Our starting design was an antibody Fv set against a thioredoxin from Planctomycetaceae. Every structure and outcome you will see came from computation, and no affinity was measured.

The target: MSTSTQSAVLTLEDATFDVQVRQSKQPVLVDVWATWCPPCRILGPTIDALAEDFAGRAVIGKLDADQAPQTVSALGVSALPTVLIFQDGEVVKRLVGVHSKEAYTAVLDQLLD

The starting Fv: VH: QVQLKQSDAELVKPGASVKISCKASGYTSPISYVHWVKQKPEQGLDWIGYIYPETGETKYNEKFKDKVTLTADKSSSTASMHLNSLTSEDSAVYFCKRHEGRLLYWGQGTTLTVSS VL: DILMTQSHKFMSTSVGDRVSITCKASQDVRNYLAWYQQKPGRSPKVLIYSATKRHTGVPDRFTGSGSGTDFTLTISNVQSEDLTDYFCQQDWLPPETFGVGTKLELK

Here is the predicted structure of the unmutated complex.
């Protein structure tokens, strides 16, 4: 069945995290956020742009800390926002706080070489 | 029960400095951002800024960045707002506010009176 | 800065009525909109968060609706204790900003 989505950003949940992130054959960037986190909203446009730029080459997802507490705890995330970048099921980069689009792009580009 | 307890009302002279505290209790979720708000009678509410106690990150409304310094002490669950060089324009009720999960809670307010 | 406009500073009503208070944001704030009630000398009480969700213990006669730029707080079956001040707030982007308020008065 074909599905049409309005956003290239994947919504991640406790139940599907392992399949969508740890078993992914592509690099995965995970934005761990919450509605009460003001800098997370500033980061939002950057995450959207990355999802467009890397469509088909990397998975860009968001993990709501209030909706996915088991996964957030398992990832050891204690401050928001935190961006985690996975390759082959393992975290290869952890970026706490807001970083530039160029910073995230550089990590993803390196992993795609 | 979630509670934000603010320090007592202050009466101070112009030119002085003051520290207003906000102590959290009853929270079970991860530490969230502590925001500060100023309310003058008949003038509405102004957002002052926030501090994220986990990292010490702050953000200030430009209107207040030279007036206010925000600090936090995770071990005592207390956030503080330092106001410097007080004038009569600083007389107001000051509130802290903070989330528990998705629910937002406000402190009871601290009245600051700057009087010559 | 995102301007929050409440078009009516005062609204008259009677106990038992249905009243709607509006709030308009100068730009899209998604659902990052809260509604408050404030009685004289008290701290603001959060009625609605995320534009539509009632805070703990808020009676279901209070309903929030809208998204983006246009938001409404509806009070059905107005009670005498509801005759006080109401204001909206966006927390989408700093600085957070508040409407100037609407005072609900007895007709």
């Amino acid at each position: 069945m074909s599905t049409s989505t309005q956003s290239a950003v994947l919504t991640l949940e406790d139940a599907t995290f392992d399949v969508q992130v740890r078993q992914s054959k592509q690099p995965v960037l995970v934005d761990v956020w919450a509605t009460w986190c003001p800098p997370c909203r500033i980061l939002g446009p950057t995450i959207d742009a990355l999802a467009e730029d890397f469509a088909g080459r990397a998975v860009i997802g968001k993990l709501d800390a209030d909706q996915a507490p088991q996964t957030v705890s398992a990832l050891g995330v204690s401050a928001l926002p935190t961006v985690l970048i996975f390759q082959d099921g393992e975290v290869v980069k952890r970026l706490v706080g807001v970083h530039s689009k160029e910073a995230y792009t550089a990590v993803l580009d390196q992993l795609l070489d | 029960q979630v509670q934000l307890k603010q320090s007592d009302a202050e009466l101070v002279k112009p030119g002085a400095s003051v520290k207003i505290s906000c102590k959290a209790s009853g929270y079970t979720s991860p530490i969230s951002y502590v925001h500060w708000v100023k309310q003058k009678p008949e003038q509405g509410l102004d957002w002052i800024g926030y501090i994220y106690p986990e990292t010490g990150e702050t953000k200030y409304n430009e209107k207040f960045k030279d007036k206010v310094t925000l600090t936090a002490d995770k071990s005592s669950s207390t956030a503080s707002m330092h106001l410097n060089s007080l004038t009569s324009e600083d007389s107001a009720v000051y509130f802290c506010k903070r989330h528990e999960g998705r629910l937002l809670y406000w402190g009871q307010g601290t009245t600051l009176t700057v009087s010559s | 800065d995102i301007l929050m406009t409440q078009s009516h500073k005062f609204m008259s009503t009677s106990v038992g009525d249905r009243v709607s208070i509006t709030c308009k944001a100068s730009q899209d704030v998604r659902n990052y909109l809260a509604w408050y009630q404030q009685k004289p000398g008290r701290s603001p009480k959060v009625l609605i968060y995320s534009a539509t969700k009632r805070h703990t213990g808020v009676p279901d006669r209070f309903t929030g609706s809208g998204s983006g730029t246009d938001f409404t707080l509806t009070i059905s079956n107005v009670q005498s204790e509801d005759l006080t001040d109401y204001f909206c707030q966006q927390d989408w982007l700093p600085p957070e900003t508040f409407g100037v308020g609407t005072k609900l008065e007895l007709k």

I'll mark the antibody's heavy and light chains H: and L:, numbering each sequentially, and leave target residues unprefixed.

The Fv sat over the target's Trp36, Cys37, Pro38 and Pro39, with H:Tyr33 touching all four. On one side, CDR-H2 met the loop from Ser78 to Leu80. Elsewhere, CDR-H3 reached Trp36 and Asp66, and the light chain held Thr35 and Arg41. This design was the first template, my word for the best design so far, from which each mutant was made and against which it was judged.

## Mutant 1

We began with H:Tyr33→Lys + H:Tyr52→Leu + L:Tyr32→Met. Both heavy-chain tyrosines had hydrogen-bonded to the backbone of Leu80, and L:Tyr32 had rested against Thr35 and Arg41. The mutant ranked far worse, and no reliable binding pose emerged. Losing three aromatic rings probably removed too much packing, though the blame could not be divided.

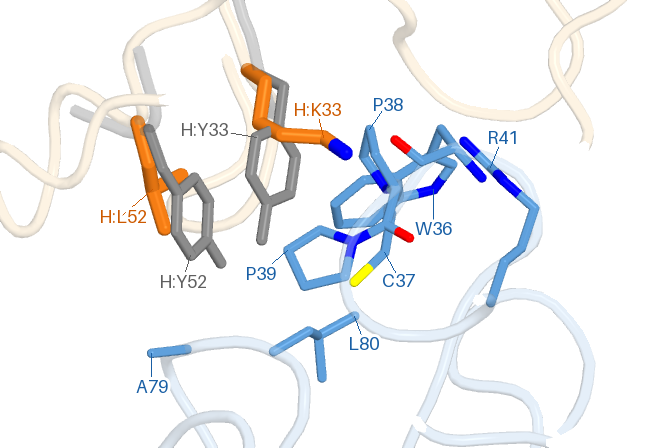
H:Tyr33→Lys + H:Tyr52→Leu overlaid on the template's pose near Trp36 to Pro39 and Leu80, with old side chains gray, new ones orange and target residues blue. Each close-up shows one of several predicted models, with close polar atoms joined by dashes; the description keeps to bonds found in a majority of the models.

## Mutant 2

Next came H:Tyr52→Leu alone. Besides its bond to Leu80, the tyrosine had leaned on Ala79. This one ranked worse. Leucine made no lasting contact, H:Glu54 left Ala79, and H:Ile31 replaced H:Ser32 against Trp36. The grip on the Ala79 loop seems to have loosened with too little gained in return.

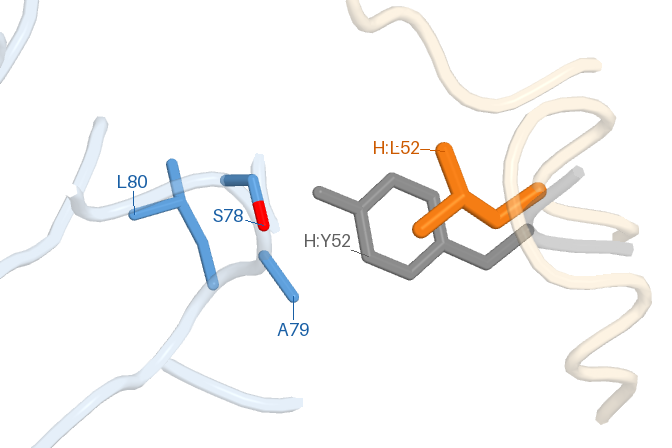
H:Tyr52→Leu beside Ser78, Ala79 and Leu80.

## Mutant 3

H:His35→Leu replaced a residue that only grazed Pro38. The result was expected to be a weaker binder. Leucine found no steady partner and the pose shifted: H:Tyr52 gained packing against Leu80, but H:Tyr33 lost its hydrogen bond there and H:Tyr50 lost Pro38. The histidine may have helped position its neighbors.

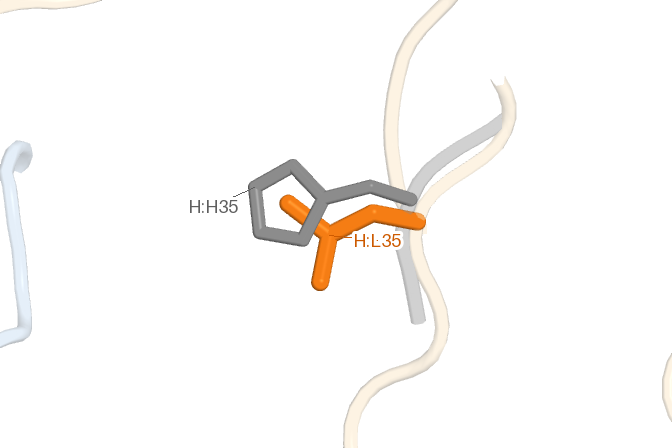
H:His35→Leu, with the old binder overlaid on the new pose and no target residue near enough to draw.

## Mutant 4

In CDR-H2, H:Thr55→Glu changed a side chain that just brushed Ala79. It ranked far worse, leaving the Fv's placement uncertain. So faint a contact does not explain this, although a second negative charge beside H:Glu54 might have disturbed the loop.

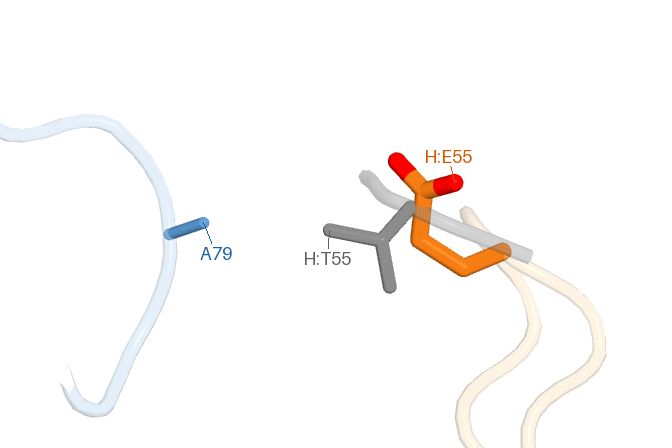
H:Thr55→Glu near Ala79.

## Mutant 5

H:Ser32→Ala took the hydroxyl from a serine lying against Trp36. The ranking got worse. Alanine scarcely reached the tryptophan, and H:Glu54 lost Ala79, although H:Ile31 picked up Trp36 and H:Tyr52 bonded to the backbone of Ser78. Perhaps serine's small polar side chain helped set the local loop shape.

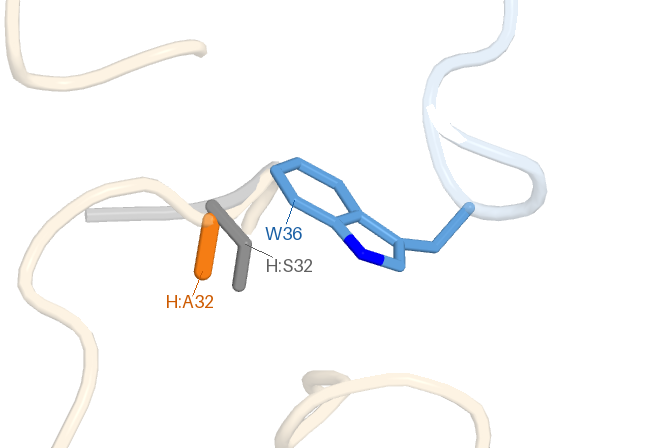
H:Ser32→Ala next to Trp36.

## Mutant 6

Then came three CDR-H3 substitutions, H:His99→Tyr + H:Gly101→Lys + H:Arg102→Lys. The histidine had lain against Trp36, the glycine's backbone had hydrogen-bonded to it, and the arginine had touched Asp66. A far weaker binder was predicted, with no dependable pose. Together they may have upset the fit around Trp36, but none was tested alone.

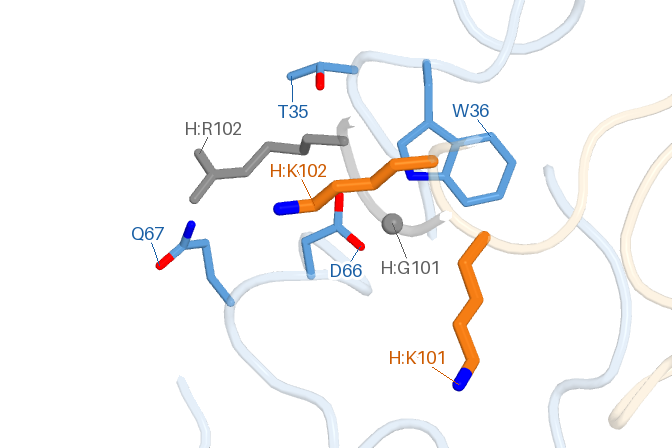
H:Gly101→Lys + H:Arg102→Lys near Thr35, Trp36, Asp66 and Gln67.

## Mutant 7

On the light chain, L:Tyr32→Ser removed the ring that covered Thr35 and Arg41. This mutant ranked far worse and could not be placed with confidence. A tyrosine offers a broad face for an arginine to lie along, and serine was presumably too small to stand in.

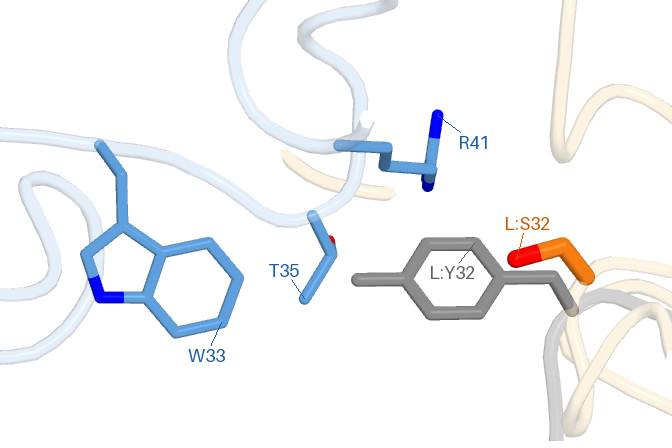
L:Tyr32→Ser with Trp33, Thr35 and Arg41.

## Mutant 8

H:Tyr33→Ser + H:Tyr50→Trp + L:Leu93→Ile changed both tyrosines that met Pro38 and Pro39, plus a leucine with no stable target contact. Here the expectation was a far weaker binder, and the pose was unresolved. Prolines stack well against aromatic rings, so shrinking one ring while enlarging the other could have spoiled their seat.

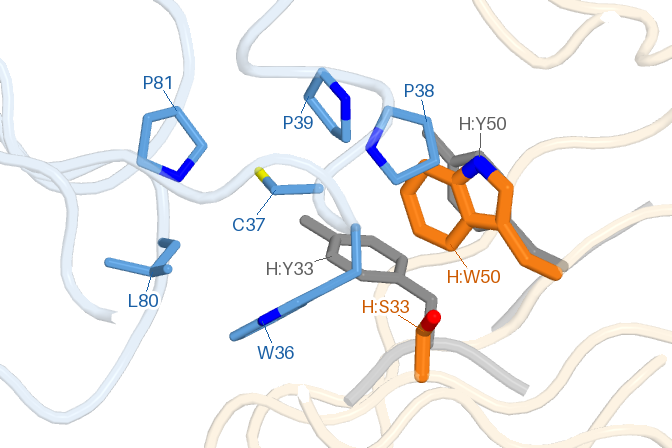
H:Tyr33→Ser + H:Tyr50→Trp overlaid on the template's pose, near Trp36 to Pro39, Leu80 and Pro81.

## Mutant 9

We then had H:Ser32→Asp + L:Asp91→Asn. The serine had touched Trp36, while the aspartate had bonded to Arg41 through its own backbone. The pair ranked far worse and gave no trustworthy complex. Asparagine has the same backbone, so I would suspect the new charge beside Trp36, though this mutant could not settle it.

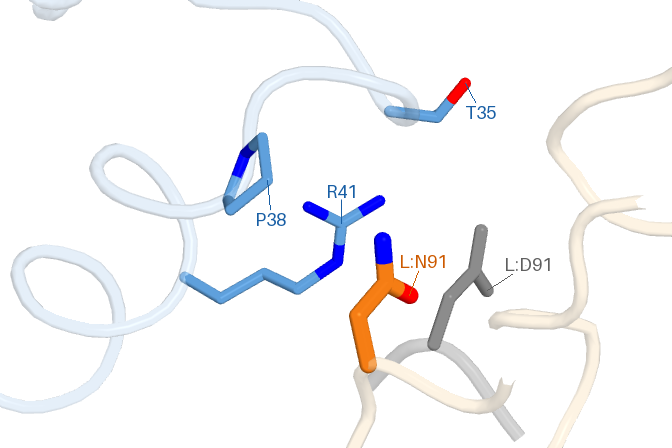
L:Asp91→Asn near Thr35, Pro38 and Arg41.

## Mutant 10

H:Gly101→Arg added a long side chain where only the backbone had bonded to Trp36. It ranked better and became the template. The arginine lay against Asp66 and formed a salt bridge with it. Reaching a target residue that glycine had left untouched was the likely benefit.

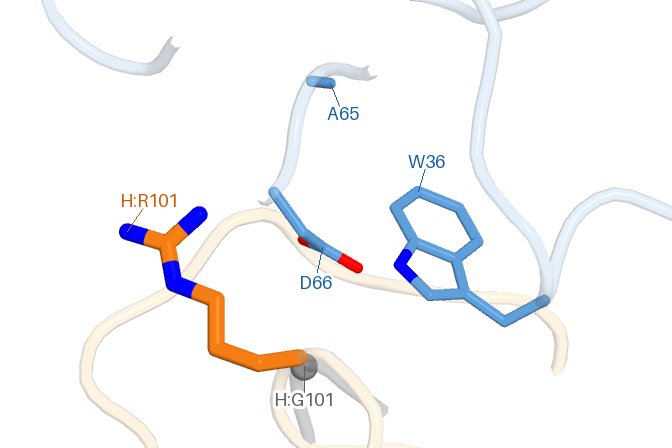
H:Gly101→Arg with Trp36, Ala65 and Asp66.

## Mutant 11

H:Tyr33→Asn + L:Asp91→Ser altered the ring spanning Trp36 to Pro39 and, again, the residue whose backbone held Arg41. Predicted binding was far weaker, with no convincing pose. This was the third nonaromatic residue at H:33 to fare badly, which pointed to the ring, although each had come with other substitutions.

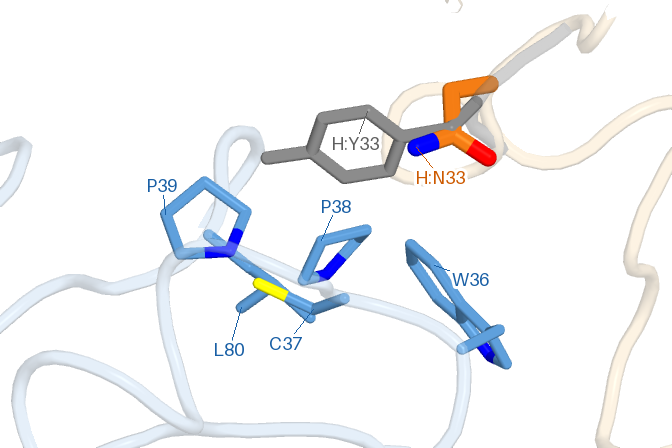
H:Tyr33→Asn overlaid on the template's pose, beside Trp36 to Pro39 and Leu80.

## Mutant 12

Two lysines arrived with H:Tyr52→Lys + H:Arg102→Lys. The tyrosine had contacted Ala79 and Leu80, and in this template the arginine formed a salt bridge with Asp64. The mutant ranked far worse, its position on the target left in doubt. Lysine keeps arginine's charge but not its flat hydrogen-bonding head, and it may also have suited the uncharged Ala79 loop poorly.

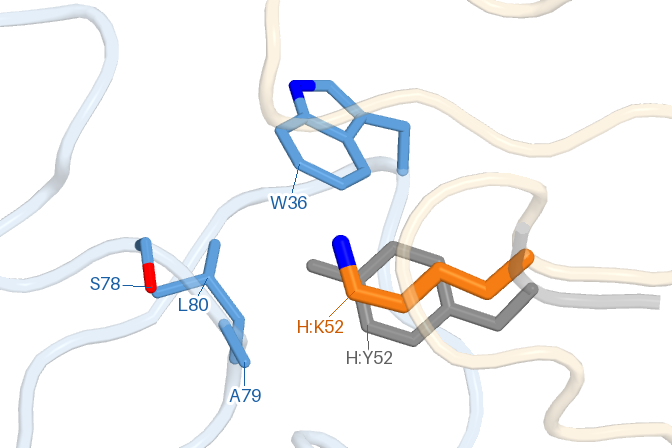
H:Tyr52→Lys overlaid on the template's pose, near Trp36 and Ser78 to Leu80.

## Mutant 13

H:Tyr33→Phe removed just the hydroxyl from the tyrosine that covered Trp36 to Pro39 and bonded to Leu80. This was expected to be a stronger binder, and it was carried forward. Phenylalanine kept all four packing contacts, while the hydrogen bond disappeared, as did the salt bridge from H:Arg101 to Asp66. Apparently this greasy patch needed the ring, and burying a hydroxyl may have cost more than its bond repaid.

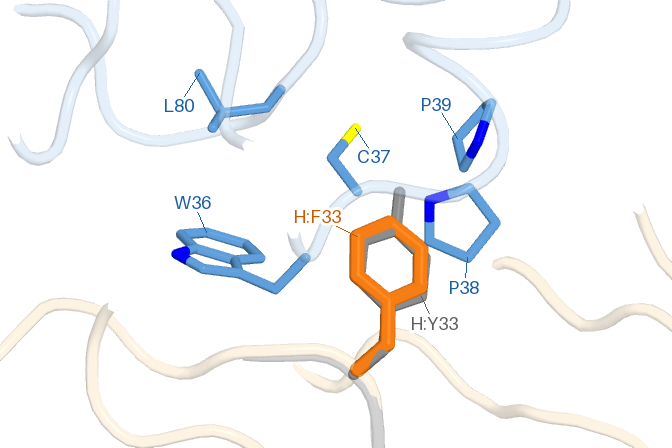
H:Tyr33→Phe with Trp36 to Pro39 and Leu80.

## Mutant 14

H:Ser32→Met returned to the serine against Trp36, this time with something longer. It ranked worse. Methionine made only glancing contact with the tryptophan, and H:Glu54 lost a hydrogen bond to Ser78. As with alanine, a nonpolar replacement may have nudged the neighboring loops out of place.

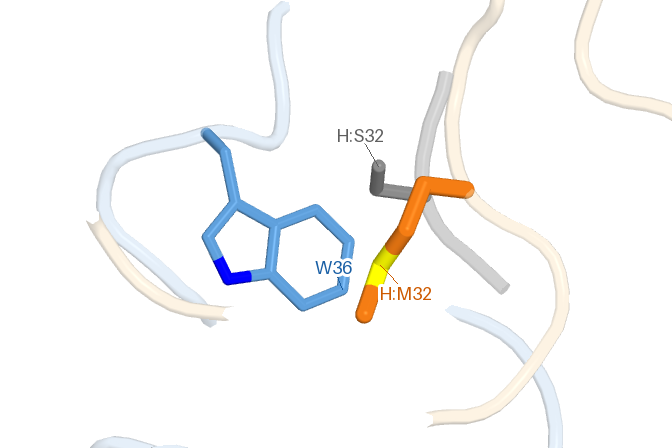
H:Ser32→Met beside Trp36.

## Mutant 15

H:Tyr52→Pro + L:Pro94→Val replaced a tyrosine that by now lay against both Ala79 and Leu80, bonding to the latter's backbone, and a proline that skimmed Pro38. The combination ranked better, so it took over as template.

The new proline had no persistent contact, and valine only skimmed Pro38. H:Ser32 lost Trp36, and H:Glu54 lost its Ser78 bond and Ala79 contact, but H:Ile31 gained Trp36, Val77 and Ser78. That wider nonpolar packing, broader than in the leucine mutant, may have paid for the missing tyrosine. Neither substitution could be credited alone.

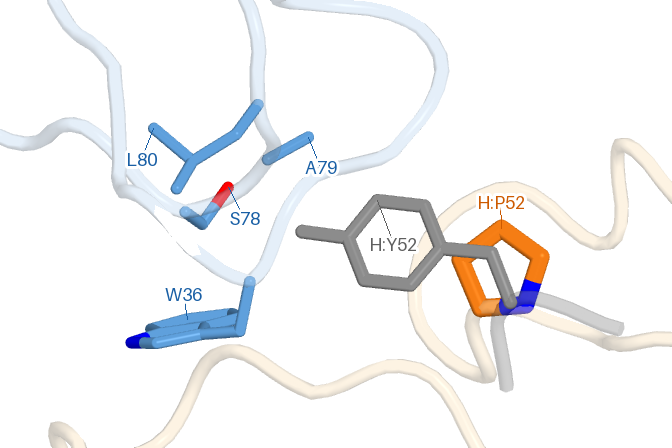
H:Tyr52→Pro near Trp36 and Ser78 to Leu80.

## Mutant 16

H:Pro52→Gln + H:Glu57→Ala + L:Asp91→Ala changed two heavy-chain residues with no regular target contact, along with the aspartate whose backbone held Arg41. A stronger binder was predicted, and all three were kept.

Glutamine settled against Ala79 and restored the hydrogen bond to the backbone of Leu80. H:Glu54 regained Ser78 and Ala79, while H:Ile31 gave up a contact with Ala79. L:Ala91 kept the backbone bond to Arg41, and H:Ala57 stayed clear of the target. Regaining the loop plausibly helped, though shedding two negative charges might have too.

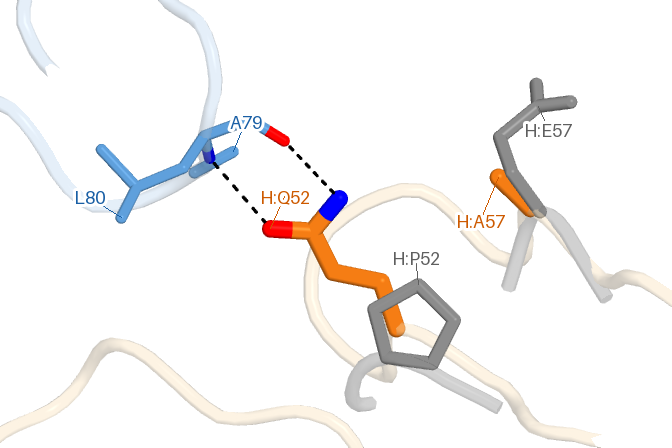
H:Pro52→Gln + H:Glu57→Ala near Ala79 and Leu80.

## Where we ended

That mutant was the best overall, ranking far better than the start, with a confidently predicted interface. It carried H:Tyr33→Phe + H:Tyr52→Gln + H:Glu57→Ala + H:Gly101→Arg + L:Asp91→Ala + L:Pro94→Val.

The final Fv: VH: QVQLKQSDAELVKPGASVKISCKASGYTSPISFVHWVKQKPEQGLDWIGYIQPETGATKYNEKFKDKVTLTADKSSSTASMHLNSLTSEDSAVYFCKRHERRLLYWGQGTTLTVSS VL: DILMTQSHKFMSTSVGDRVSITCKASQDVRNYLAWYQQKPGRSPKVLIYSATKRHTGVPDRFTGSGSGTDFTLTISNVQSEDLTDYFCQQAWLVPETFGVGTKLELK

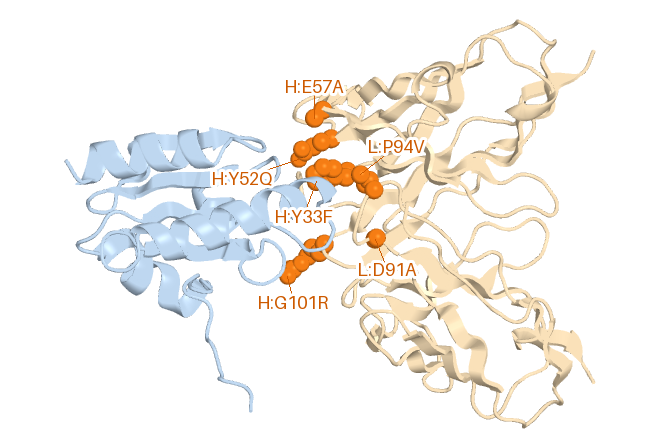
The whole final complex, with the target pale blue, the binder pale orange and side chains that differ from the start as orange spheres.

So what did this target want? At the center, the predictions favored aromatic rings over Trp36 to Pro39: phenylalanine at H:33, with H:Tyr50 against the prolines and H:His99 against the tryptophan. Nonpolar H:Ile31 extended that cover to Val77, Ser78 and Leu80.

Around this center, they favored an arginine at H:101 reaching Asp66, alongside H:Arg102, even without a lasting salt bridge. At H:52 the best design used glutamine to bond to the backbone of Leu80, with H:Glu54 holding Ser78, though that bond was dispensable when H:Ile31 packed more widely. Arg41 was best served by the rings of L:Tyr32 and L:Trp92 and by backbone bonds from L:91 and L:92, with no acidic side chain required at L:91.

The predictions argued against losing the ring at L:32, replacing H:Ser32, or putting leucine at H:52. Less certainly, since these came only in combinations, they disfavored nonaromatic residues at H:33 and lysine at H:102. And they favored leaving H:His35 and H:Thr55 alone, even though both hardly met the target.